Antibody variants against the aprataxin-like protein HIT domain

The target is the HIT domain of the aprataxin-like protein from Schizosaccharomyces pombe.

Target sequence: LKVYIESPESYKNVIYYDDDVVLVRDMFPKSKMHLLLMTRDPHLTHVHPLEIMMKHRSLVEKLVSYVQGDLSGLIFDEARNCLSQQLTNEALCNYIKVGFHAGPSMNNLHLHIMTLDHVSPSL

Starting antibody Fv, numbered sequentially along each chain: VH: QVQLVQSGAEVKKPGASVKVSCKAFGYEFTLYTIHWVRQAPGQGLEWVGWIYPRFGNKNYAQKFQGRVTMTRDTSISTAYMELSRLRSDDTAVYYCAREQPYDEALDIWGQGTMVTVSS VL: DIQMTQSPSSVSASVGDRVTIACRASESVRIFLNWYQQRPGKAPQLLIYAASSLQSGVPSRFSGSGSGTDFTLTINSLQPEDFATYYCQQSYSSLYTFGGGTKLEIK

The predicted pose of the binder on its target:
């Protein structure tokens, strides 16, 4: 994961980056679509997620706002590629979950963006 | 609906260059890597390289280093492969194919472009 | 580069037969091994990814097995449309390579 923070432009599983964040495909996916959104701030990439949630709430809010705003189009496009090209963005909202990993042992906060594979889409 | 459509056949002389296009339809072009694979008449498949349209990063088979250039134009969802200093043994059908990133398999293929190099 | 070796280079079989095709990698590719079918005059089509997973729409008579360096494609109860050339391909390296192909012909 550290290589995506440092050199995101070099990896074909990175789908978005800017100075602040990187959005990458989890190469051990738990569902048909599994994305990770992470900060690139070197001061926070070594911090445990529970500390970030308690002491760095602005990062949590920033990551959520990326998902709801600037990255929503990319996330929907990726989800359609993984599920069905016929699904509208409105329908896709029923099949996407966003959350933080419960009980993480790794540093850096990972916002997980995943499809709900046990729910059959109505086609 | 999801498909890759390639440019038409080309006849070239040795020493020339050829540029083959591959237009994507029905999916978000920038999100998935495009590979180029060629097949000489009666021969097997030979991997040429890949380009990731999102950032334009690429990787080529060693055999083609210095002769191949892969580019894309994201505004028209099109990938390109240019091969320079053509030789008769570059005569082949050239395919583009989309990589499914989680599986790393080539799940959608173009129809192929015949490139003939003859004096 | 990782070299991919297929055997046999060709095989003759009858409709209804069971056929196996082998693929060997020069070094471990773990499970990152794909199989493609190419009918005459057509582009290749993905059959199997990740060594053993069937692509959507592929008949269940196709199966893949193996990991590391040794892989097998099996076709149970051959159908007329299965007479084609089959290629393995590794995706473990950022430099992909194909096997030489196995042509399956009507006996």
């Amino acid at each position: 994961l550290k290589v995506y923070i440092e050199s995101p432009e070099s990896y074909k599983n990175v789908i978005y980056y800017d100075d602040d964040v990187v959005l990458v495909r989890d190469m051990f996916p738990k569902s048909k679509m599994h994305l990770l959104l992470m900060t690139r701030d070197p001061h926070l990439t070594h911090v445990h997620p529970l500390e970030i949630m308690m002491k760095h709430r602005s990062l949590v809010e920033k990551l959520v706002s990326y998902v709801q705003g600037d990255l929503s189009g990319l996330i929907f496009d990726e989800a359609r590629n993984c599920l069905s090209q016929q699904l509208t963005n409105e329908a896709l909202c029923n099949y996407i979950k966003v959350g933080f990993h419960a009980g993480p042992s790794m540093n850096n906060l990972h916002l997980h963006i995943m499809t709900l594979d046990h729910v059959s889409p109505s086609l | 609906q999801v498909q890759l459509v390639q440019s038409g056949a080309e006849v070239k002389k040795p020493g020339a260059s050829v540029k083959v296009s591959c237009k994507a339809f029905g999916y978000e072009f920038t999100l998935y890597t495009i590979h180029w694979v060629r097949q000489a008449p009666g021969q097997g498949l030979e991997w040429v390289g890949w380009i990731y349209p999102r950032f334009g990063n690429k990787n080529y088979a060693q055999k083609f280093q210095g002769r191949v250039t892969m580019t894309r134009d994201t505004s028209i969802s099109t990938a390109y492969m240019e091969l320079s200093r053509l030789r008769s043994d570059d005569t082949a059908v050239y395919y583009c194919a989309r990589e499914q990133p989680y599986d790393e398999a080539l799940d959608i293929w173009g129809q192929g472009t015949m490139v003939t190099v003859s004096s | 580069d990782i070299q991919m070796t297929q055997s046999p280079s060709s095989v003759s079989a009858s409709v209804g037969d069971r056929v196996t095709i082998a693929c060997r990698a020069s070094e471990s590719v773990r499970i990152f091994l794909n199989w493609y079918q190419q009918r005459p005059g057509k582009a290749p089509q993905l059959l199997i990814y990740a060594a053993s997973s069937l692509q959507s729409g592929v008949p269940s008579r196709f199966s893949g097995s193996g990991s590391g360096t040794d892989f097998t494609l099996t076709i149970n109860s051959l159908q007329p449309e299965d007479f084609a050339t089959y290629y393995c391909q590794q995706s473990y390296s950022s430099l992909y390579t194909f096997g030489g192909g196995t042509k399956l012909e009507i006996k």

Every structure and effect on binding described here is a computed prediction, not a measurement.

1. Does methionine in place of heavy-chain Phe55 improve predicted recognition of the target? Yes, greatly, and the variant becomes the working design. In CDR-H2, phenylalanine rests against target Val14 and Tyr17, whereas methionine lies along the strand residues Tyr16 and Tyr17. The antibody also shifts, bringing heavy-chain Trp50 against target Ser10 and Tyr11 and moving heavy-chain Glu28 away from the similarly charged target Asp77. The flexible side chain may let the whole interface settle better.

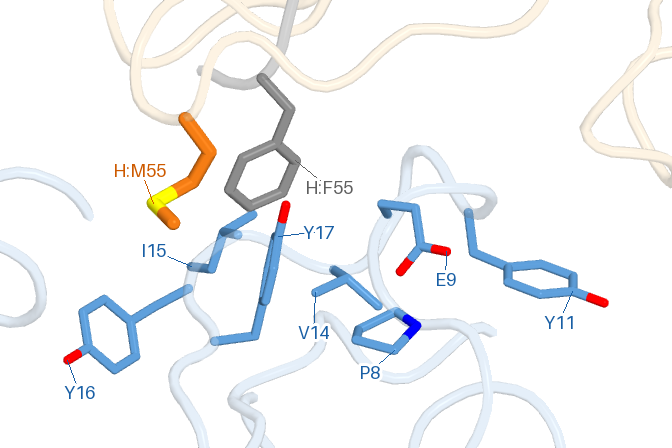
Methionine (new, orange) in place of heavy-chain Phe55 (old, gray), with target residues including Val14, Tyr16 and Tyr17 in blue. The close-ups each come from a single predicted structure, whose polar contacts are dashed; the text goes by what most predictions agree on, which may be fewer bonds.

2. Are isoleucine in place of heavy-chain Tyr52 and methionine in place of light-chain Phe32 likely to strengthen binding? No, they probably weaken it severely. Tyr52 contacts target Ile15 and hydrogen-bonds to its backbone, while Phe32, in CDR-L1, meets target Met27 and Phe28. With both rings gone, the antibody cannot be placed reliably. Isoleucine cannot supply tyrosine's hydrogen bond, but either substitution could be responsible.

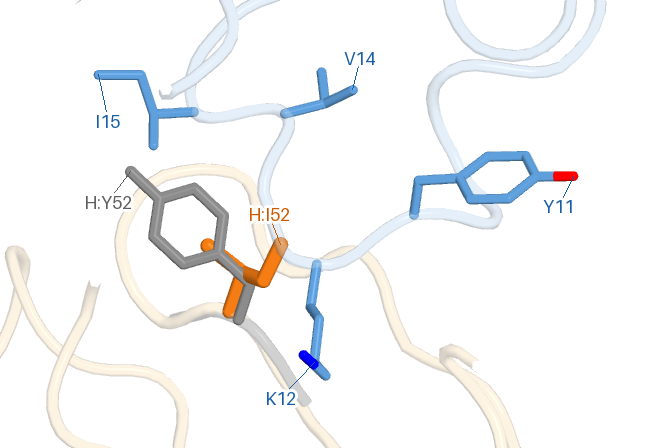
Isoleucine in place of heavy-chain Tyr52, with target Tyr11, Lys12, Val14 and Ile15.

3. Does asparagine in place of heavy-chain Glu28 leave predicted affinity unchanged? No, it increases, and the substitution joins the working design. This CDR-H1 glutamate has no consistent partner, and asparagine only grazes target Asp77. The contacts explain little, though removing a negative charge near an acidic helix may help.

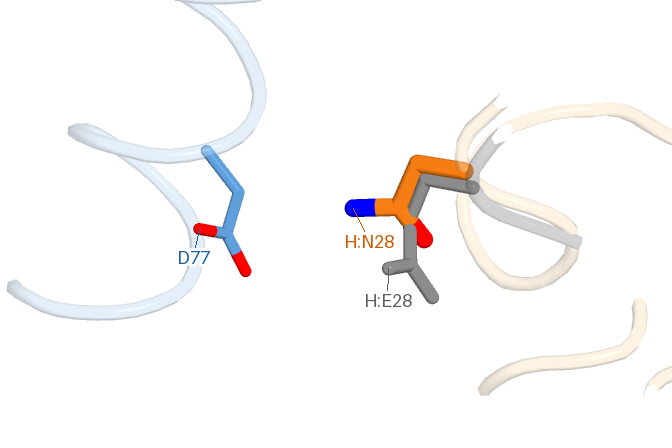
Asparagine in place of heavy-chain Glu28, with target Asp77.

4. Is the variant with aspartate in place of heavy-chain Arg54 predicted to bind more strongly? No, it appears to bind more weakly. The CDR-H2 arginine leans on target Leu74, whereas aspartate merely brushes target Ile15, and contacts elsewhere with target Tyr11 and Tyr17 disappear. A short, charged side chain seems poorly suited to covering a leucine.

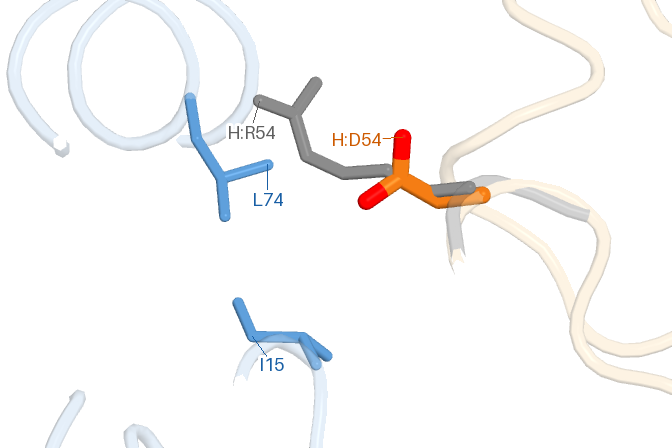
Aspartate in place of heavy-chain Arg54, with target Ile15 and Leu74.

5. Do tyrosine in place of heavy-chain Asn57 and aspartate in place of heavy-chain Tyr102 improve modelled recognition? No, it worsens sharply. Asn57, in CDR-H2, hydrogen-bonds to the backbone of target Glu9. Tyr102, in CDR-H3, nestles among target Arg25, Pro29, Met33 and His34 and bonds to the His34 backbone. No dependable binding arrangement emerges for the variant, perhaps through crowding at 57, loss of the ring at 102, or both.

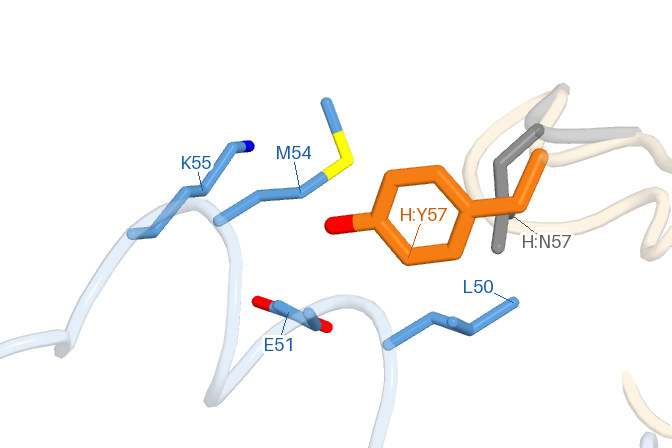
Tyrosine in place of heavy-chain Asn57, with the previous antibody overlaid on the new pose and target Leu50, Glu51, Met54 and Lys55 drawn.

6. Is leucine in place of light-chain Phe32 likely to strengthen binding? No, it probably weakens it. Phenylalanine covers target Met27 and Phe28, but leucine scarcely reaches Met27, and light-chain Tyr92 loses its contact with that methionine. In this version of the antibody, the smaller side chain seems to fit the hydrophobic loop less closely.

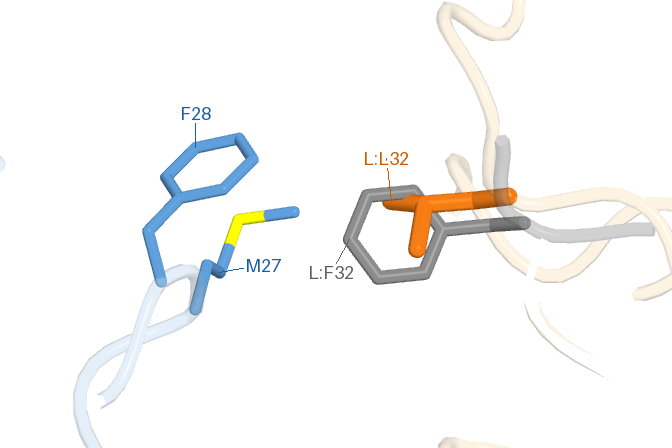
Leucine in place of light-chain Phe32, with target Met27 and Phe28.

7. Does phenylalanine in place of light-chain Arg30 leave predicted affinity intact? Yes, it is about the same, and the working design keeps arginine. This CDR-L1 residue only skims target Phe28, and phenylalanine finds no lasting contact, suggesting a peripheral position where a ring adds little.

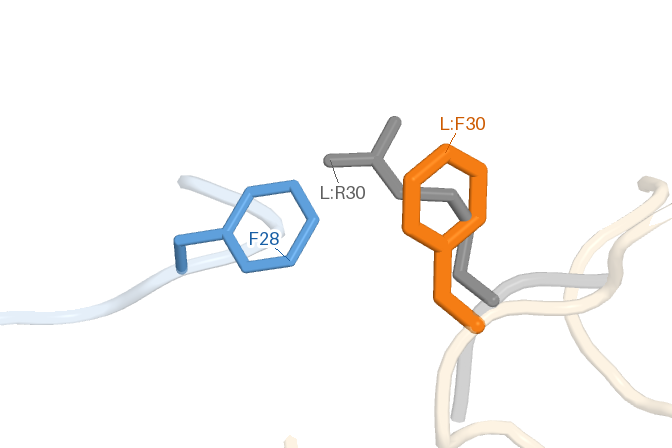
Phenylalanine in place of light-chain Arg30, with target Phe28.

8. Is the variant with histidine in place of heavy-chain Leu31 and glutamate in place of heavy-chain Trp50 predicted to bind more strongly? No, it appears to bind far more weakly. Leu31, in CDR-H1, sits against target Asp77 and Asn81, and its backbone bonds to target Arg25. Trp50, in CDR-H2, spans target Ser10, Tyr11 and Lys12. The variant's placement is uncertain. Losing nonpolar surface is a plausible cause, though the two effects cannot be separated.

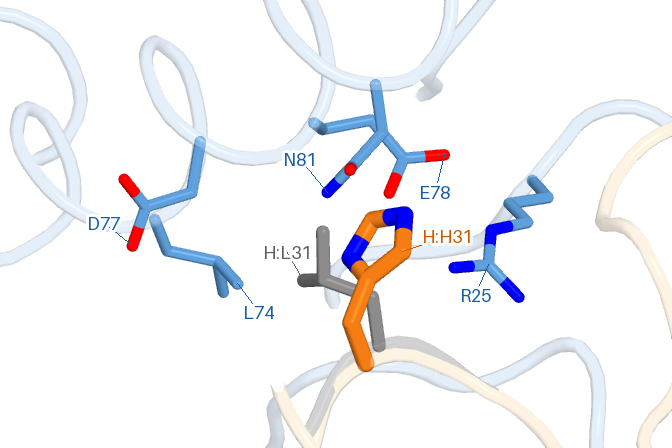
Histidine in place of heavy-chain Leu31, with target Arg25, Asp77, Glu78 and Asn81.

9. Does tyrosine in place of heavy-chain Arg54 confer better predicted recognition? No; it is essentially unaffected, and arginine stays. Tyrosine preserves the contact with target Leu74 that aspartate loses, so reach and nonpolar surface may matter more here than positive charge.

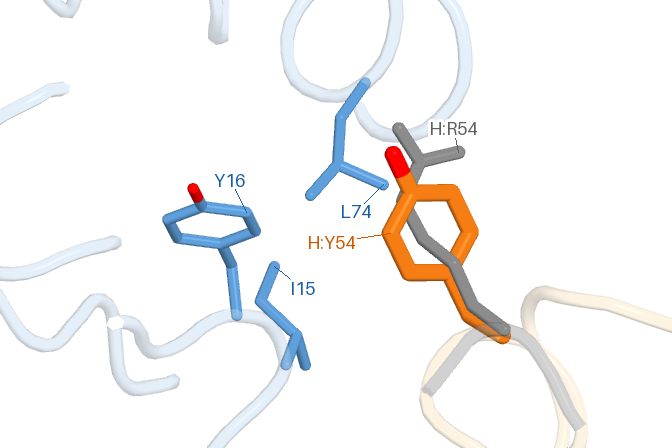
Tyrosine in place of heavy-chain Arg54, with target Ile15, Tyr16 and Leu74.

10. Are glycine in place of heavy-chain Glu104 and leucine in place of light-chain Phe32 likely to strengthen binding? Yes, likely, and both enter the working design. Glycine gives up a CDR-H3 salt bridge to target Lys12 and hardly touches it, but the light-chain Ser91 backbone gains a hydrogen bond to that lysine. Leucine now reaches both target Met27 and Phe28, as phenylalanine does. Because leucine alone is unfavorable in trial 6, glycine appears to make the difference, perhaps by giving neighboring loops room to settle. Its effect without leucine is untested.

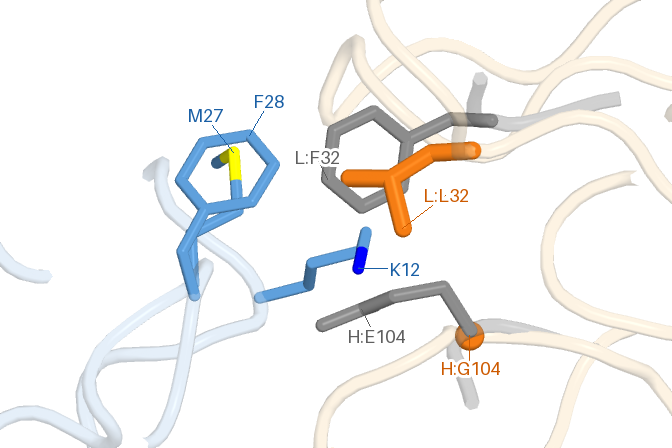
Glycine in place of heavy-chain Glu104 and leucine in place of light-chain Phe32, with target Lys12, Met27 and Phe28.

11. Do histidine in place of heavy-chain Asn57 and valine in place of light-chain Leu32 leave computed affinity intact? Yes, roughly, and neither is kept. Histidine bonds to the target backbone at Val14 instead of Glu9 and adds contact with target Tyr17. The shorter valine retains target Phe28 but loses Met27. Gains and losses, here and elsewhere, may cancel.

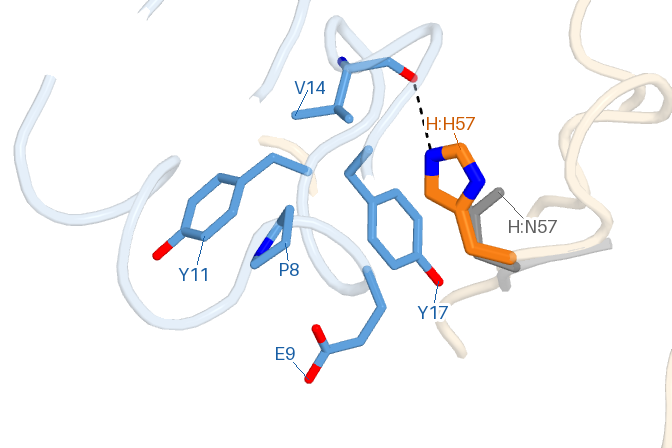
Histidine in place of heavy-chain Asn57, with target Glu9, Val14 and Tyr17.

12. Is the updated working design predicted to bind more strongly with tyrosine in place of heavy-chain Arg54? No, it appears comparable, so arginine remains. Either side chain again lies against target Leu74. Heavy-chain Leu31 picks up target Glu78 while light-chain Leu32 lets go of target Phe28, with no evident net effect.

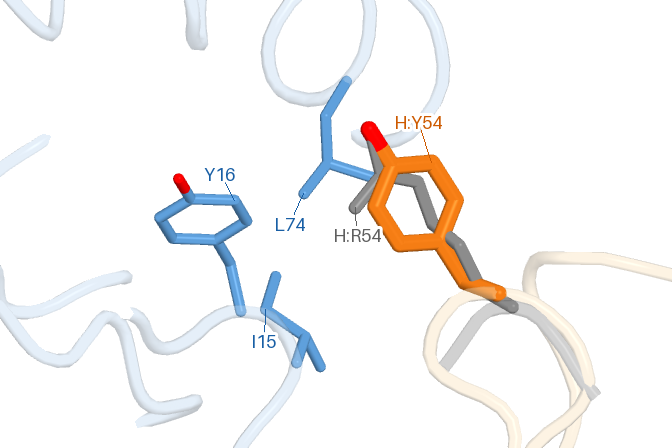
Tyrosine in place of heavy-chain Arg54, shown with target Ile15, Tyr16 and Leu74.

13. Do tyrosine in place of heavy-chain Arg54 and threonine in place of heavy-chain Asp103 improve modelled recognition? No; it stays much the same, and neither is adopted. Tyrosine maintains the contact with target Leu74, and neither aspartate nor threonine at this CDR-H3 position engages the target consistently, which may explain the tolerance.

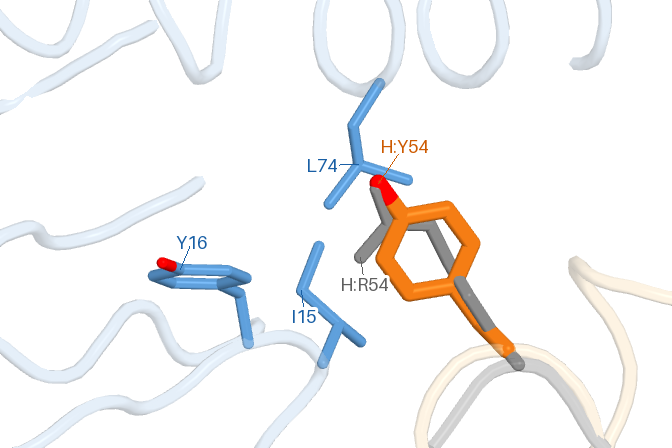
Tyrosine in place of heavy-chain Arg54, alongside target Ile15, Tyr16 and Leu74.

14. Is glutamate in place of heavy-chain Pro101 likely to strengthen binding? No, it probably weakens it greatly. The CDR-H3 proline rests on target Arg25. Glutamate keeps that contact, adds a salt bridge to it and hydrogen-bonds to target Asn81, but also brings its charge close to target Glu78. Repulsion, or the loss of proline's hold on the loop's shape, may outweigh the new bonds.

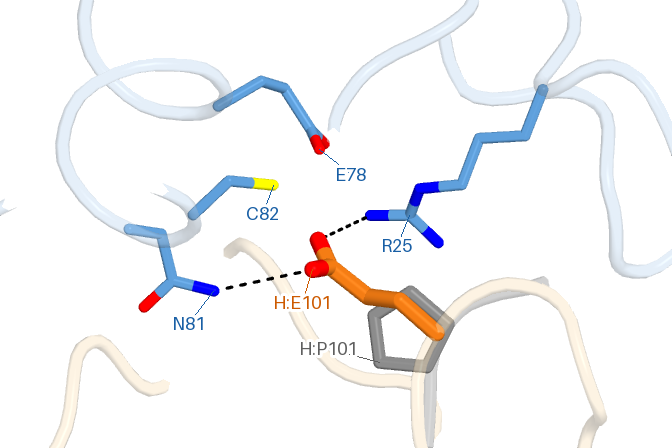
Glutamate in place of heavy-chain Pro101, with target Arg25, Glu78 and Asn81.

15. Does lysine in place of heavy-chain Asn57 leave predicted affinity intact? Yes, it is similar, and asparagine is retained. Lysine still touches target Glu9 but trades the hydrogen bond there for bonds to the target backbone at Tyr11 and Val14. This loop seems to accommodate different hydrogen-bond donors.

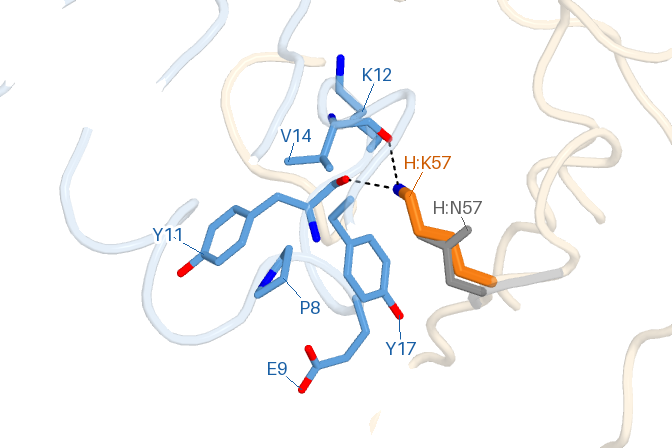
Lysine in place of heavy-chain Asn57, with target Glu9, Tyr11 and Val14.

The best design overall comes from trial 10. It carries heavy-chain Asn28, Met55 and Gly104 with light-chain Leu32, and is predicted to bind far better than the start, through a confidently modelled interface.

Final sequence: VH: QVQLVQSGAEVKKPGASVKVSCKAFGYNFTLYTIHWVRQAPGQGLEWVGWIYPRMGNKNYAQKFQGRVTMTRDTSISTAYMELSRLRSDDTAVYYCAREQPYDGALDIWGQGTMVTVSS VL: DIQMTQSPSSVSASVGDRVTIACRASESVRILLNWYQQRPGKAPQLLIYAASSLQSGVPSRFSGSGSGTDFTLTINSLQPEDFATYYCQQSYSSLYTFGGGTKLEIK

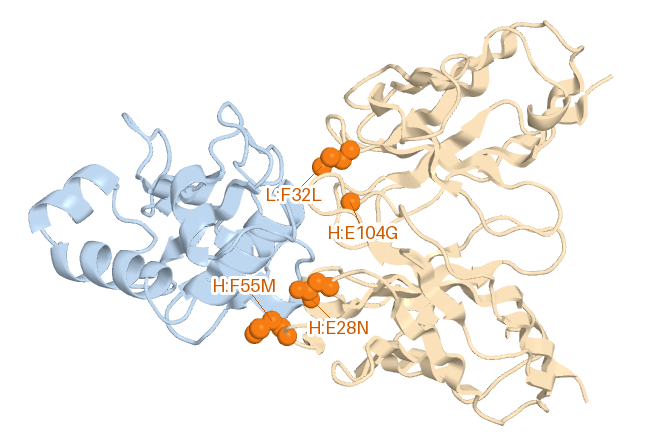
The final complex, with the target pale blue, the antibody pale orange and side chains that differ from the start as orange spheres.

The predictions favor a binder that surrounds target Lys12, here with heavy-chain Trp50, a salt bridge from heavy-chain Glu99, and light-chain Ser91, Ser94 and Tyr96. Heavy-chain Tyr52 and Tyr102 combine aromatic packing with hydrogen bonds to the target backbone, while heavy-chain Leu31 and Tyr32 meet the target helix at Asn81.

On the heavy chain, they favor flexible methionine at 55, neutral asparagine at 28, proline at 101, a side chain at 54 long enough to reach target Leu74, and a hydrogen-bond donor such as asparagine or lysine at 57. Light-chain position 32 suits a hydrophobic residue against target Met27 and Phe28, with leucine favored only alongside heavy-chain Gly104. They disfavor acidic residues at heavy-chain 54 and 101, even where a new salt bridge forms, and the paired substitutions that remove heavy-chain Trp50, Tyr52 or Tyr102.